Researcher: The target is a Rap1a immunity protein domain-containing protein from Mesorhizobium, with this sequence: MKSFLISLLISTSFATGVHADTDMGRIKFTVAMLADVPILGDTCSVPAEKKAAASAMLYGIIEVHPDFAYIIDEVQAERLARPLTQKQETTYCPVLIRFLDSVLH

The starting nanobody, numbered sequentially along its chain like the target, is: QVQLVESGGGLVQAGGTLKLSCAASGSTSFIFVMAWYRQAPGKQRELVASIFLPFLKYYADSVKGRFTISKDNAENTLYLRMNSLKPEDTAVYYCKAVQFEGGRTKSYWGQGTQVTVSS

This is the structural model for those sequences.
């Protein structure tokens, strides 16, 4: 749990290192990043069209993989328990935007 | 409205190969997930493989290494190549698409194509 969210804060190498035998890890990471959009999308100035597309992708993944819905709850609980500081948001928001550009192109 | 039409099913001997197709037509913009499911007689429909556009793929453990999902965006067609087929793969195979349109997510199913694997 905690290392998963730390990976979200740090992970340009995580995003670029994904291989076929880690597709499950890539899917779970994708769900976690998409689940952050309703929490931090406005803070990170994510355009409304990309917020809508991210929501559609998240719901589409969960409809096919309902067993991953717990990740949404974990992200929400983590952000509630340990909200990002403004400095952490400044570091994280470019990562979220770059991720969204990569998966929603 | 999205229409999905599966084809490519049939009778094949164990160890054989089939390639299923699912042609998508209609208002197909913003389809973000496509998947293959199957339903054997007396069993619940189960996920076989999925593709999250543009590139992430998932396979059920029972088919991993034998089945390959892919999509041709120019022809708007989803494929399932099935190698090393077993009698246990006998089922009706269904295509599913998940679309975001008008602020809502909507799912569509094809009518299915029968795959029968003989011993």
């Amino acid at each position: 749990m905690k290392s998963f969210l730390i990976s979200l804060l740090i992970s340009t190498s995580f995003a670029t290192g994904v291989h076929a035998d880690t597709d499950m890890g890539r899917i779970k990471f994708t769900v976690a990043m998409l689940a952050d959009v309703p929490i931090l999308g406005d803070t990170c100035s994510v355009p409304a069209e990309k917020k809508a597309a991210a929501s559609a992708m998240l719901y589409g993944i969960i409809e096919v993989h309902p067993d991953f819905a717990y990740i949404i709850d974990e992200v929400q609980a983590e952000r509630l328990a340990r909200p990002l500081t403004q400095k952490q948001e400044t570091t994280y928001c470019p990562v979220l935007i770059r991720f969204l550009d990569s998966v929603l192109h | 409205q999205v229409q999905l039409v599966e084809s490519g099913g049939g009778l094949v001997q164990a160890g054989g190969t089939l390639k299923l197709s699912c042609a998508a037509s209609g208002s197909t913009s913003f389809i973000f997930v496509m998947a293959w499911y199957r339903q054997a007689p007396g069993k619940q429909r189960e996920l076989v493989a999925s593709i999250f556009l543009p590139f992430l793929k998932y396979y059920a453990d029972s088919v991993k290494g034998r089945f390959t999902i892919s999509k041709d965006n120019a022809e708007n067609t989803l494929y399932l190549r099935m190698n090393s087929l077993k009698p246990e793969d006998t089922a009706v195979y269904y295509c599913k698409a998940v679309q975001f349109e008008g602020g809502r997510t909507k799912s569509y199913w094809g009518q299915g194509t029968q795959v029968t694997v003989s011993s």

Modeller: All the structures and binding outcomes here are computed predictions rather than measurements.

Researcher: The first step is Gly103→Ser/Thr105→Ser in the binder's CDR3. Gly103 has no steady target contact, and Thr105 only grazes the target's Ala56. What happens?

Modeller: The pair is predicted to stabilize the complex and is carried forward. Ser105 rests against Ala56 and hydrogen-bonds to its backbone, while Ser103 brushes the target's Ala52 and Ala56. The binder's Val98 loosens its contact with the target's Gly60. Small polar side chains may suit this alanine-rich helix, but neither replacement can be credited alone.

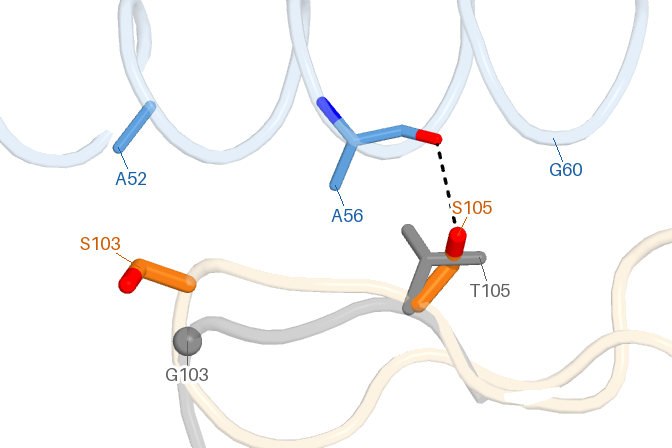
Gly103→Ser/Thr105→Ser near target Ala52, Ala56 and Gly60, with the old binder laid onto the new pose, old side chains gray, new ones orange and target residues blue. Each close-up shows one of several predicted models, with close polar atoms joined by dashes; the text follows the consensus of the predictions, so the two can differ.

Researcher: What about Pro54→Leu in CDR2? The proline has no lasting contact with the target.

Modeller: This is predicted to stabilize the complex, and it joins the best design so far. Leu54 makes no steady contact either, but its neighbour Leu53 now lies against the target's Val103. Removing proline's backbone constraint may let the loop settle closer.

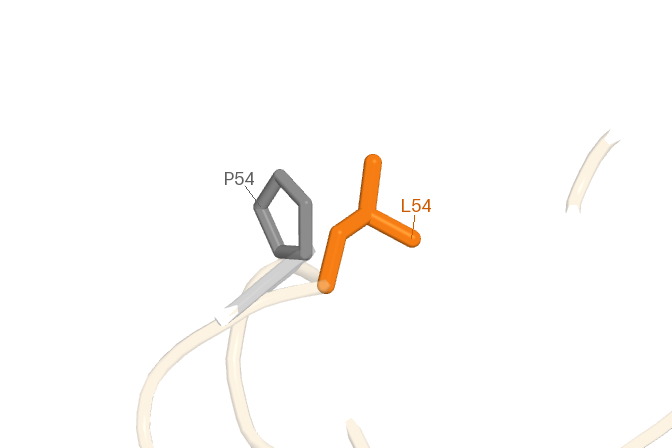
Pro54→Leu, with no target residue close enough to be drawn.

Researcher: The binder's Leu56, also in CDR2, sits against the target's Asp23, Arg26 and Ile27. How does Leu56→Phe fare?

Modeller: It is predicted to destabilize the complex, so leucine stays. Phenylalanine touches the same residues, leaving the contacts uninformative. Its rigid ring may fit this helical surface less well than leucine does.

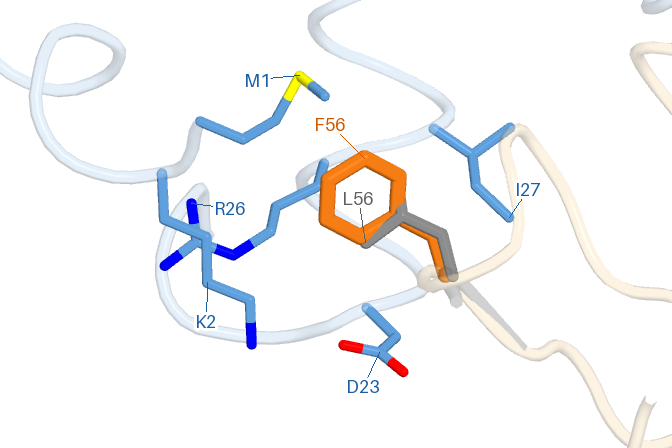
Leu56→Phe beside target Asp23, Arg26 and Ile27.

Researcher: And Phe100→Val in CDR3, where the ring covers the target's Ala53, Ala56 and Met57?

Modeller: Predicted stability is about the same, and Phe100 is retained. Valine reaches the same residues, while other contacts shift. The binder's Phe32 gains the target's Ile61, and its Leu47 and Phe52 gain the target's His65. Meanwhile Phe52 loses the target's Thr30 and Met57, and the binder's Leu53 leaves the target's Val103. A smaller hydrophobic group seems adequate here, perhaps because these shifts offset each other.

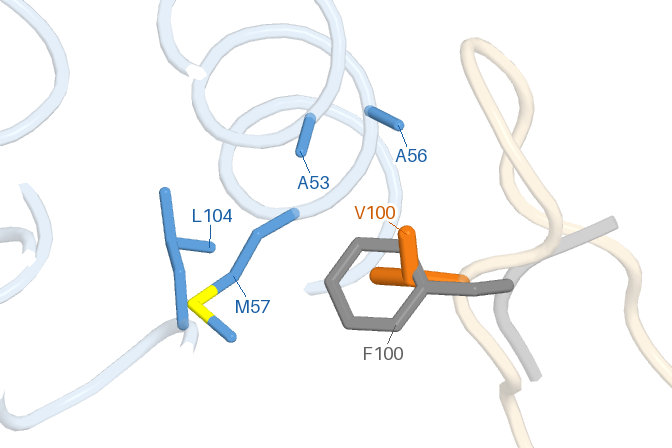
Phe100→Val with target Ala53, Ala56, Met57 and Leu104.

Researcher: Tyr58 in CDR2 lies against the target's Met24 and His65. What does Tyr58→Asp do?

Modeller: The prediction is a less stable complex, so tyrosine remains. Aspartate still touches both residues, but a short, charged side chain probably covers methionine and histidine less well than an aromatic ring, and is costly to shield from water.

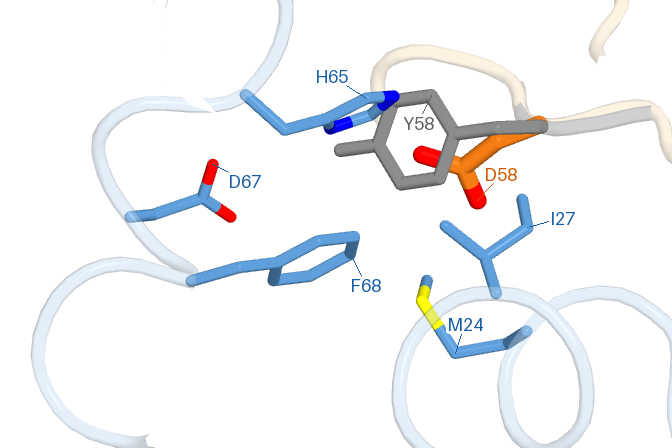
Tyr58→Asp among target Met24, Ile27, His65, Asp67 and Phe68.

Researcher: Next is Glu101→Arg in CDR3. The glutamate makes no steady contact with the target.

Modeller: That is predicted to destabilize the complex greatly, and it is dropped. Arginine makes no steady contact either, and the binder's Ser105 loses its packing against the target's Ala56. The charge reversal might disturb the loop's shape, but the contacts do not account for so large an effect.

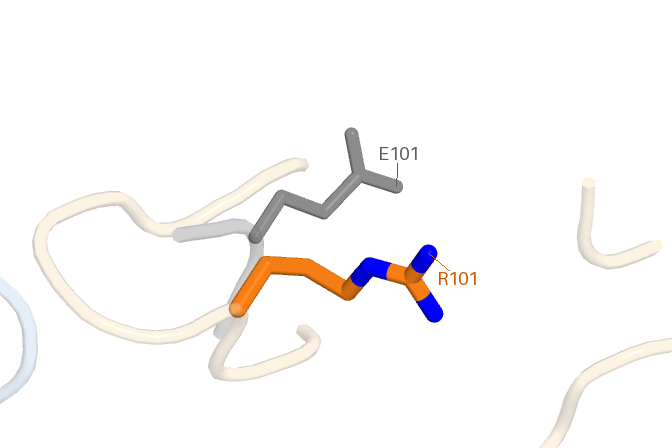
Glu101→Arg, with no target residue near enough to show.

Researcher: Consider Phe32→Leu/Arg104→Val. Phe32 in CDR1 rests on the target's Met57 and Gly60, while Arg104 in CDR3 just brushes the target's Ala56.

Modeller: Together they are predicted to destabilize the complex severely, and neither is kept. No reliable binding arrangement emerges, so there are no new contacts to read. Leucine may fail to cover the flat surface that glycine leaves on the helix, but the loss of arginine could also be responsible.

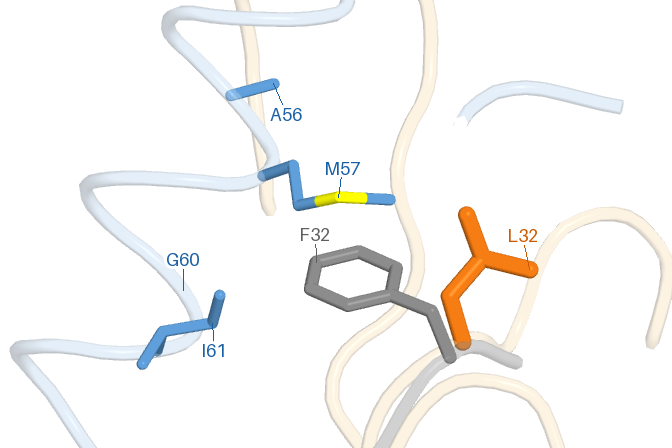
Phe32→Leu with target Ala56, Met57, Gly60 and Ile61.

Researcher: What about Leu53→Met/Leu56→Gln in CDR2? Leu53 touches the target's Val103, and Leu56 its Asp23, Arg26 and Ile27.

Modeller: A large loss of stability is predicted, so both leucines stay. Met53 still meets Val103, and the binder's Leu47 gains the target's His65, but Gln56 keeps only Arg26 and Ile27. A polar amide may be a poor partner for isoleucine and the carbon stem of arginine, though its effect cannot be separated from the methionine's.

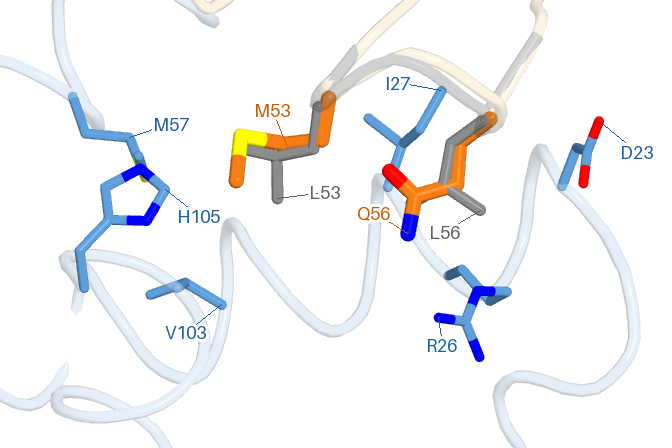
Leu53→Met/Leu56→Gln with target Asp23, Arg26, Ile27 and Val103.

Researcher: Ser50 in CDR2 hydrogen-bonds to the target's His65. How does Ser50→Ile turn out?

Modeller: It is predicted to destabilize the complex sharply and is discarded. The binder's placement becomes too uncertain to describe. Isoleucine cannot make serine's hydrogen bond, and its branched bulk probably crowds the histidine.

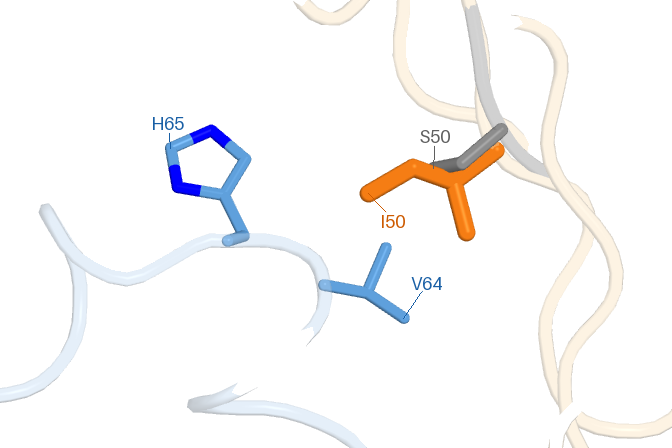
Ser50→Ile next to target Val64 and His65.

Researcher: Then Val98→His in CDR3, where valine lightly touches the target's Gly60 and Val64?

Modeller: The complex is predicted to be much less stable, so valine stays. Histidine presses on the target's Gly60, Glu63 and Val64, and the binder's Phe100 and Ser103 gain packing on the target's Leu104 and Ala52, respectively. However, the binder's Ser107 loses its hydrogen bond to Glu63, and its Lys96 no longer packs against that glutamate. The ring seems to intrude on a polar arrangement worth more than the added contact.

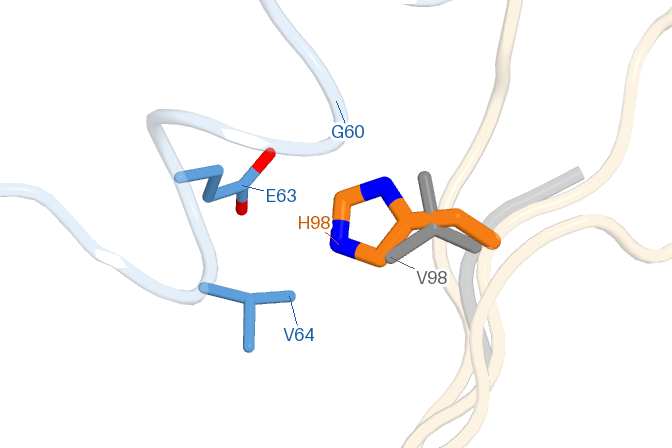
Val98→His facing target Gly60, Glu63 and Val64.

Researcher: Lys96 in CDR3 lies against the target's Glu63 and forms a salt bridge with it. What comes of Lys96→Arg?

Modeller: Predicted stability is essentially unchanged, and lysine is retained. Arginine keeps the salt bridge, hydrogen-bonds to the backbone of Glu63 and reaches the target's Val64, while the binder's Val98 settles onto the target's Gly60. The extra contacts bring no clear benefit, suggesting that the positive charge common to both side chains is what counts.

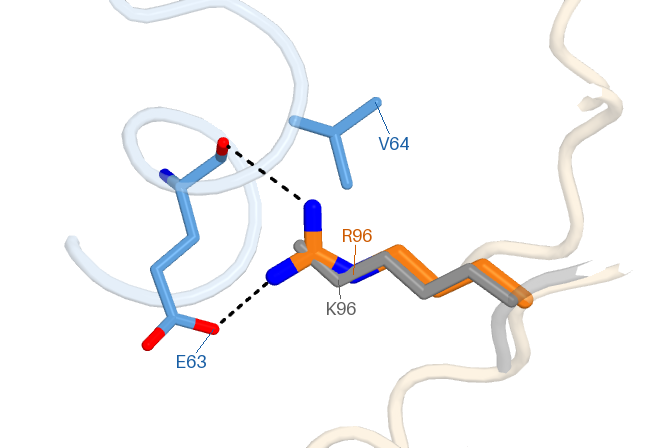
Lys96→Arg with target Glu63 and Val64.

Researcher: Phe52 in CDR2 contacts the target's Ile27, Thr30, Met57 and Ile61. What follows from Phe52→Ser?

Modeller: It is predicted to destabilize the complex greatly and is not adopted. No dependable pose is found. The phenyl ring bridges a largely hydrophobic patch between helical segments, which a small polar residue would presumably leave unfilled.

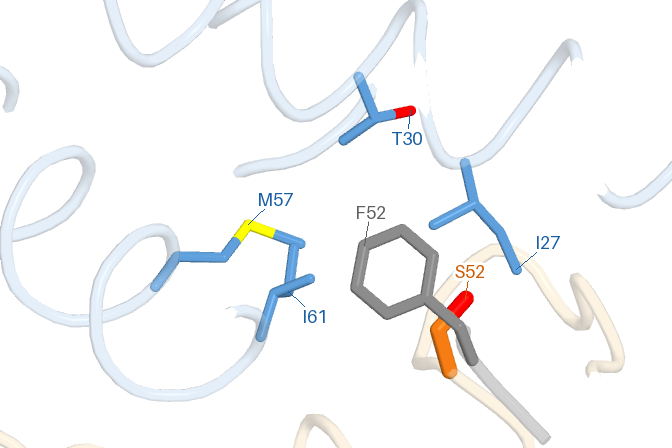
Phe52→Ser amid target Ile27, Thr30, Met57 and Ile61.

Researcher: And Ala35→Ile in CDR1? The alanine makes only glancing contact with the target's Val64.

Modeller: Here the prediction is a far less stable complex, so alanine remains. The binder has no well-defined placement on the target. There may be little room for more than a methyl group, with isoleucine either pushing Val64 away or disturbing the nanobody's own packing.

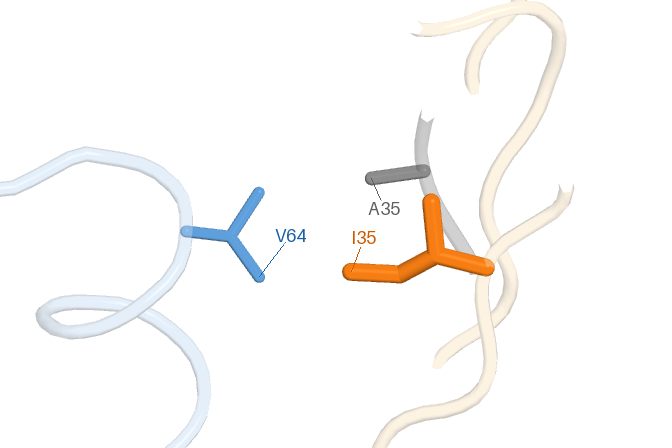
Ala35→Ile near target Val64.

Researcher: Take Ser103→Trp/Ser107→Lys in CDR3. Ser103 skims the target's Ala52 and Ala56, and Ser107 hydrogen-bonds to its Glu63.

Modeller: This pair is predicted to destabilize the complex heavily, and both serines stay. Trp103 lies on Ala52, and Lys107 packs against Glu63 with a salt bridge, but the binder's Ser105 loses its hydrogen bond to the backbone of Ala56. Larger side chains may shift the loop away from its close fit, although either replacement could be the cause.

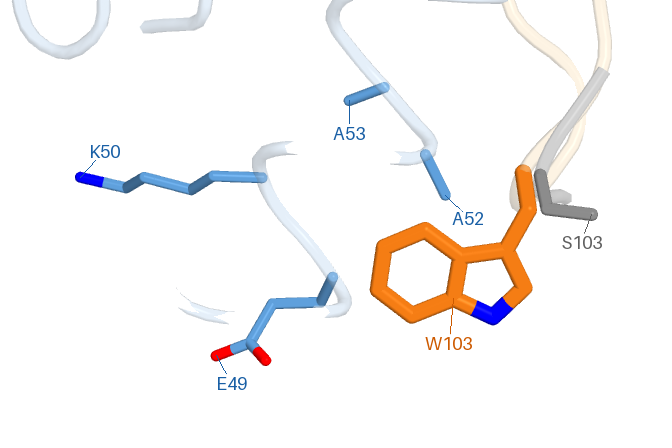
Ser103→Trp with target Glu49, Lys50, Ala52 and Ala53.

Researcher: What about Phe52→Thr, at the CDR2 position touching the target's Ile27, Thr30, Met57 and Ile61?

Modeller: A large destabilization of the complex is predicted, so Phe52 is kept. As with serine, no trustworthy pose appears. Threonine's extra methyl group is apparently no substitute for a broad hydrophobic ring.

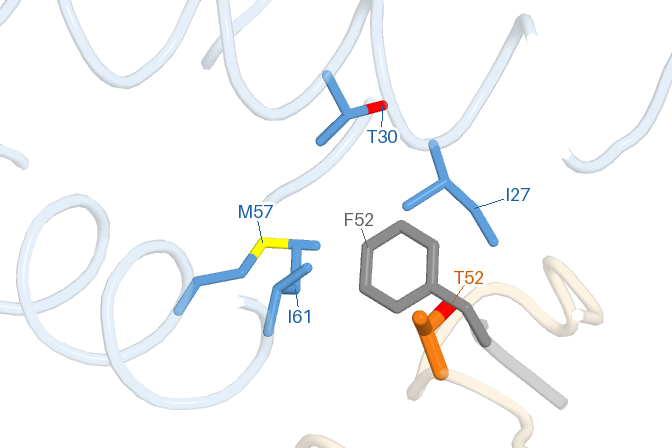
Phe52→Thr among target Ile27, Thr30, Met57 and Ile61.

Researcher: How does Leu56→Ile compare, given that this CDR2 leucine rests on the target's Asp23, Arg26 and Ile27?

Modeller: It is predicted to destabilize the complex and is set aside. Isoleucine has the same partners and the same size, but branches nearer the backbone. Together with the phenylalanine result, this suggests that leucine's shape matters beyond its hydrophobicity.

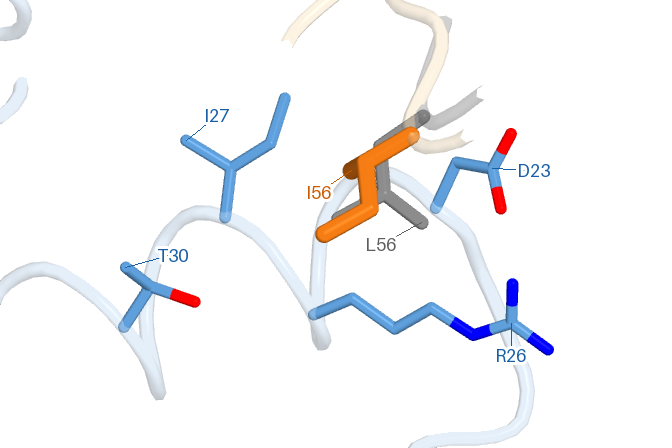
Leu56→Ile with target Asp23, Arg26, Ile27 and Thr30.

Researcher: Val33 in CDR1 sits against the target's Val64. What does Val33→Leu do?

Modeller: It is predicted to stabilize the complex and is carried forward. Leucine keeps the contact with Val64 and also reaches the target's Ile61. The longer side chain probably fills spare room between these hydrophobic residues, about a helical turn apart.

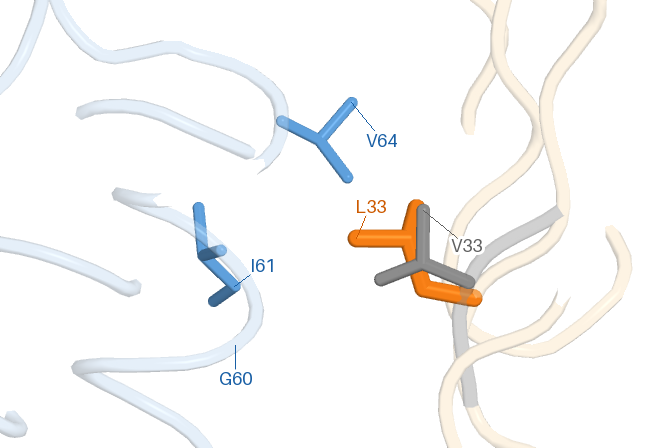
Val33→Leu with target Gly60, Ile61 and Val64.

Researcher: Which design comes out best overall?

Modeller: The one combining Val33→Leu/Pro54→Leu/Gly103→Ser/Thr105→Ser. It is predicted to form a far more stable complex than the starting nanobody, with a confidently modelled interface. Its sequence is: QVQLVESGGGLVQAGGTLKLSCAASGSTSFIFLMAWYRQAPGKQRELVASIFLLFLKYYADSVKGRFTISKDNAENTLYLRMNSLKPEDTAVYYCKAVQFEGSRSKSYWGQGTQVTVSS

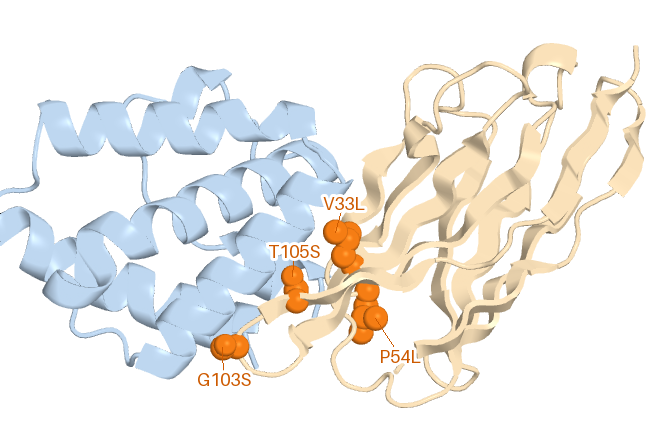
The whole final complex, with the target pale blue, the binder pale orange and side chains that differ from the start as orange spheres.

Researcher: So what does this target want from a binder?

Modeller: The predictions favor close hydrophobic coverage of its helices. The binder's Phe52 spans the target's Ile27, Thr30, Met57 and Ile61, supported by the binder's Phe32 over Met57 and Gly60 and its Leu33 against Ile61 and Val64. They also favor leucine at binder position 56 and tyrosine at 58, over the target stretch from Asp23 to Ile27. Binder position 100 accepts phenylalanine or valine, and leucine is preferred to proline at 54, apparently through an indirect effect on the loop.

Around that core, they favor specific polar partners: the binder's Ser50 for the target's His65, lysine or arginine at binder position 96 together with Ser107 for the target's Glu63, and the binder's Ser105 for the backbone of the target's Ala56, though that serine's benefit is seen only alongside Ser103.

On the binder, the predictions argue against small polar residues at 52, aspartate at 58, arginine at 101, and added bulk at 35, 50 and 98. Extra contacts are not favored when they come at the cost of the existing hydrogen bonds between CDR3 and the target.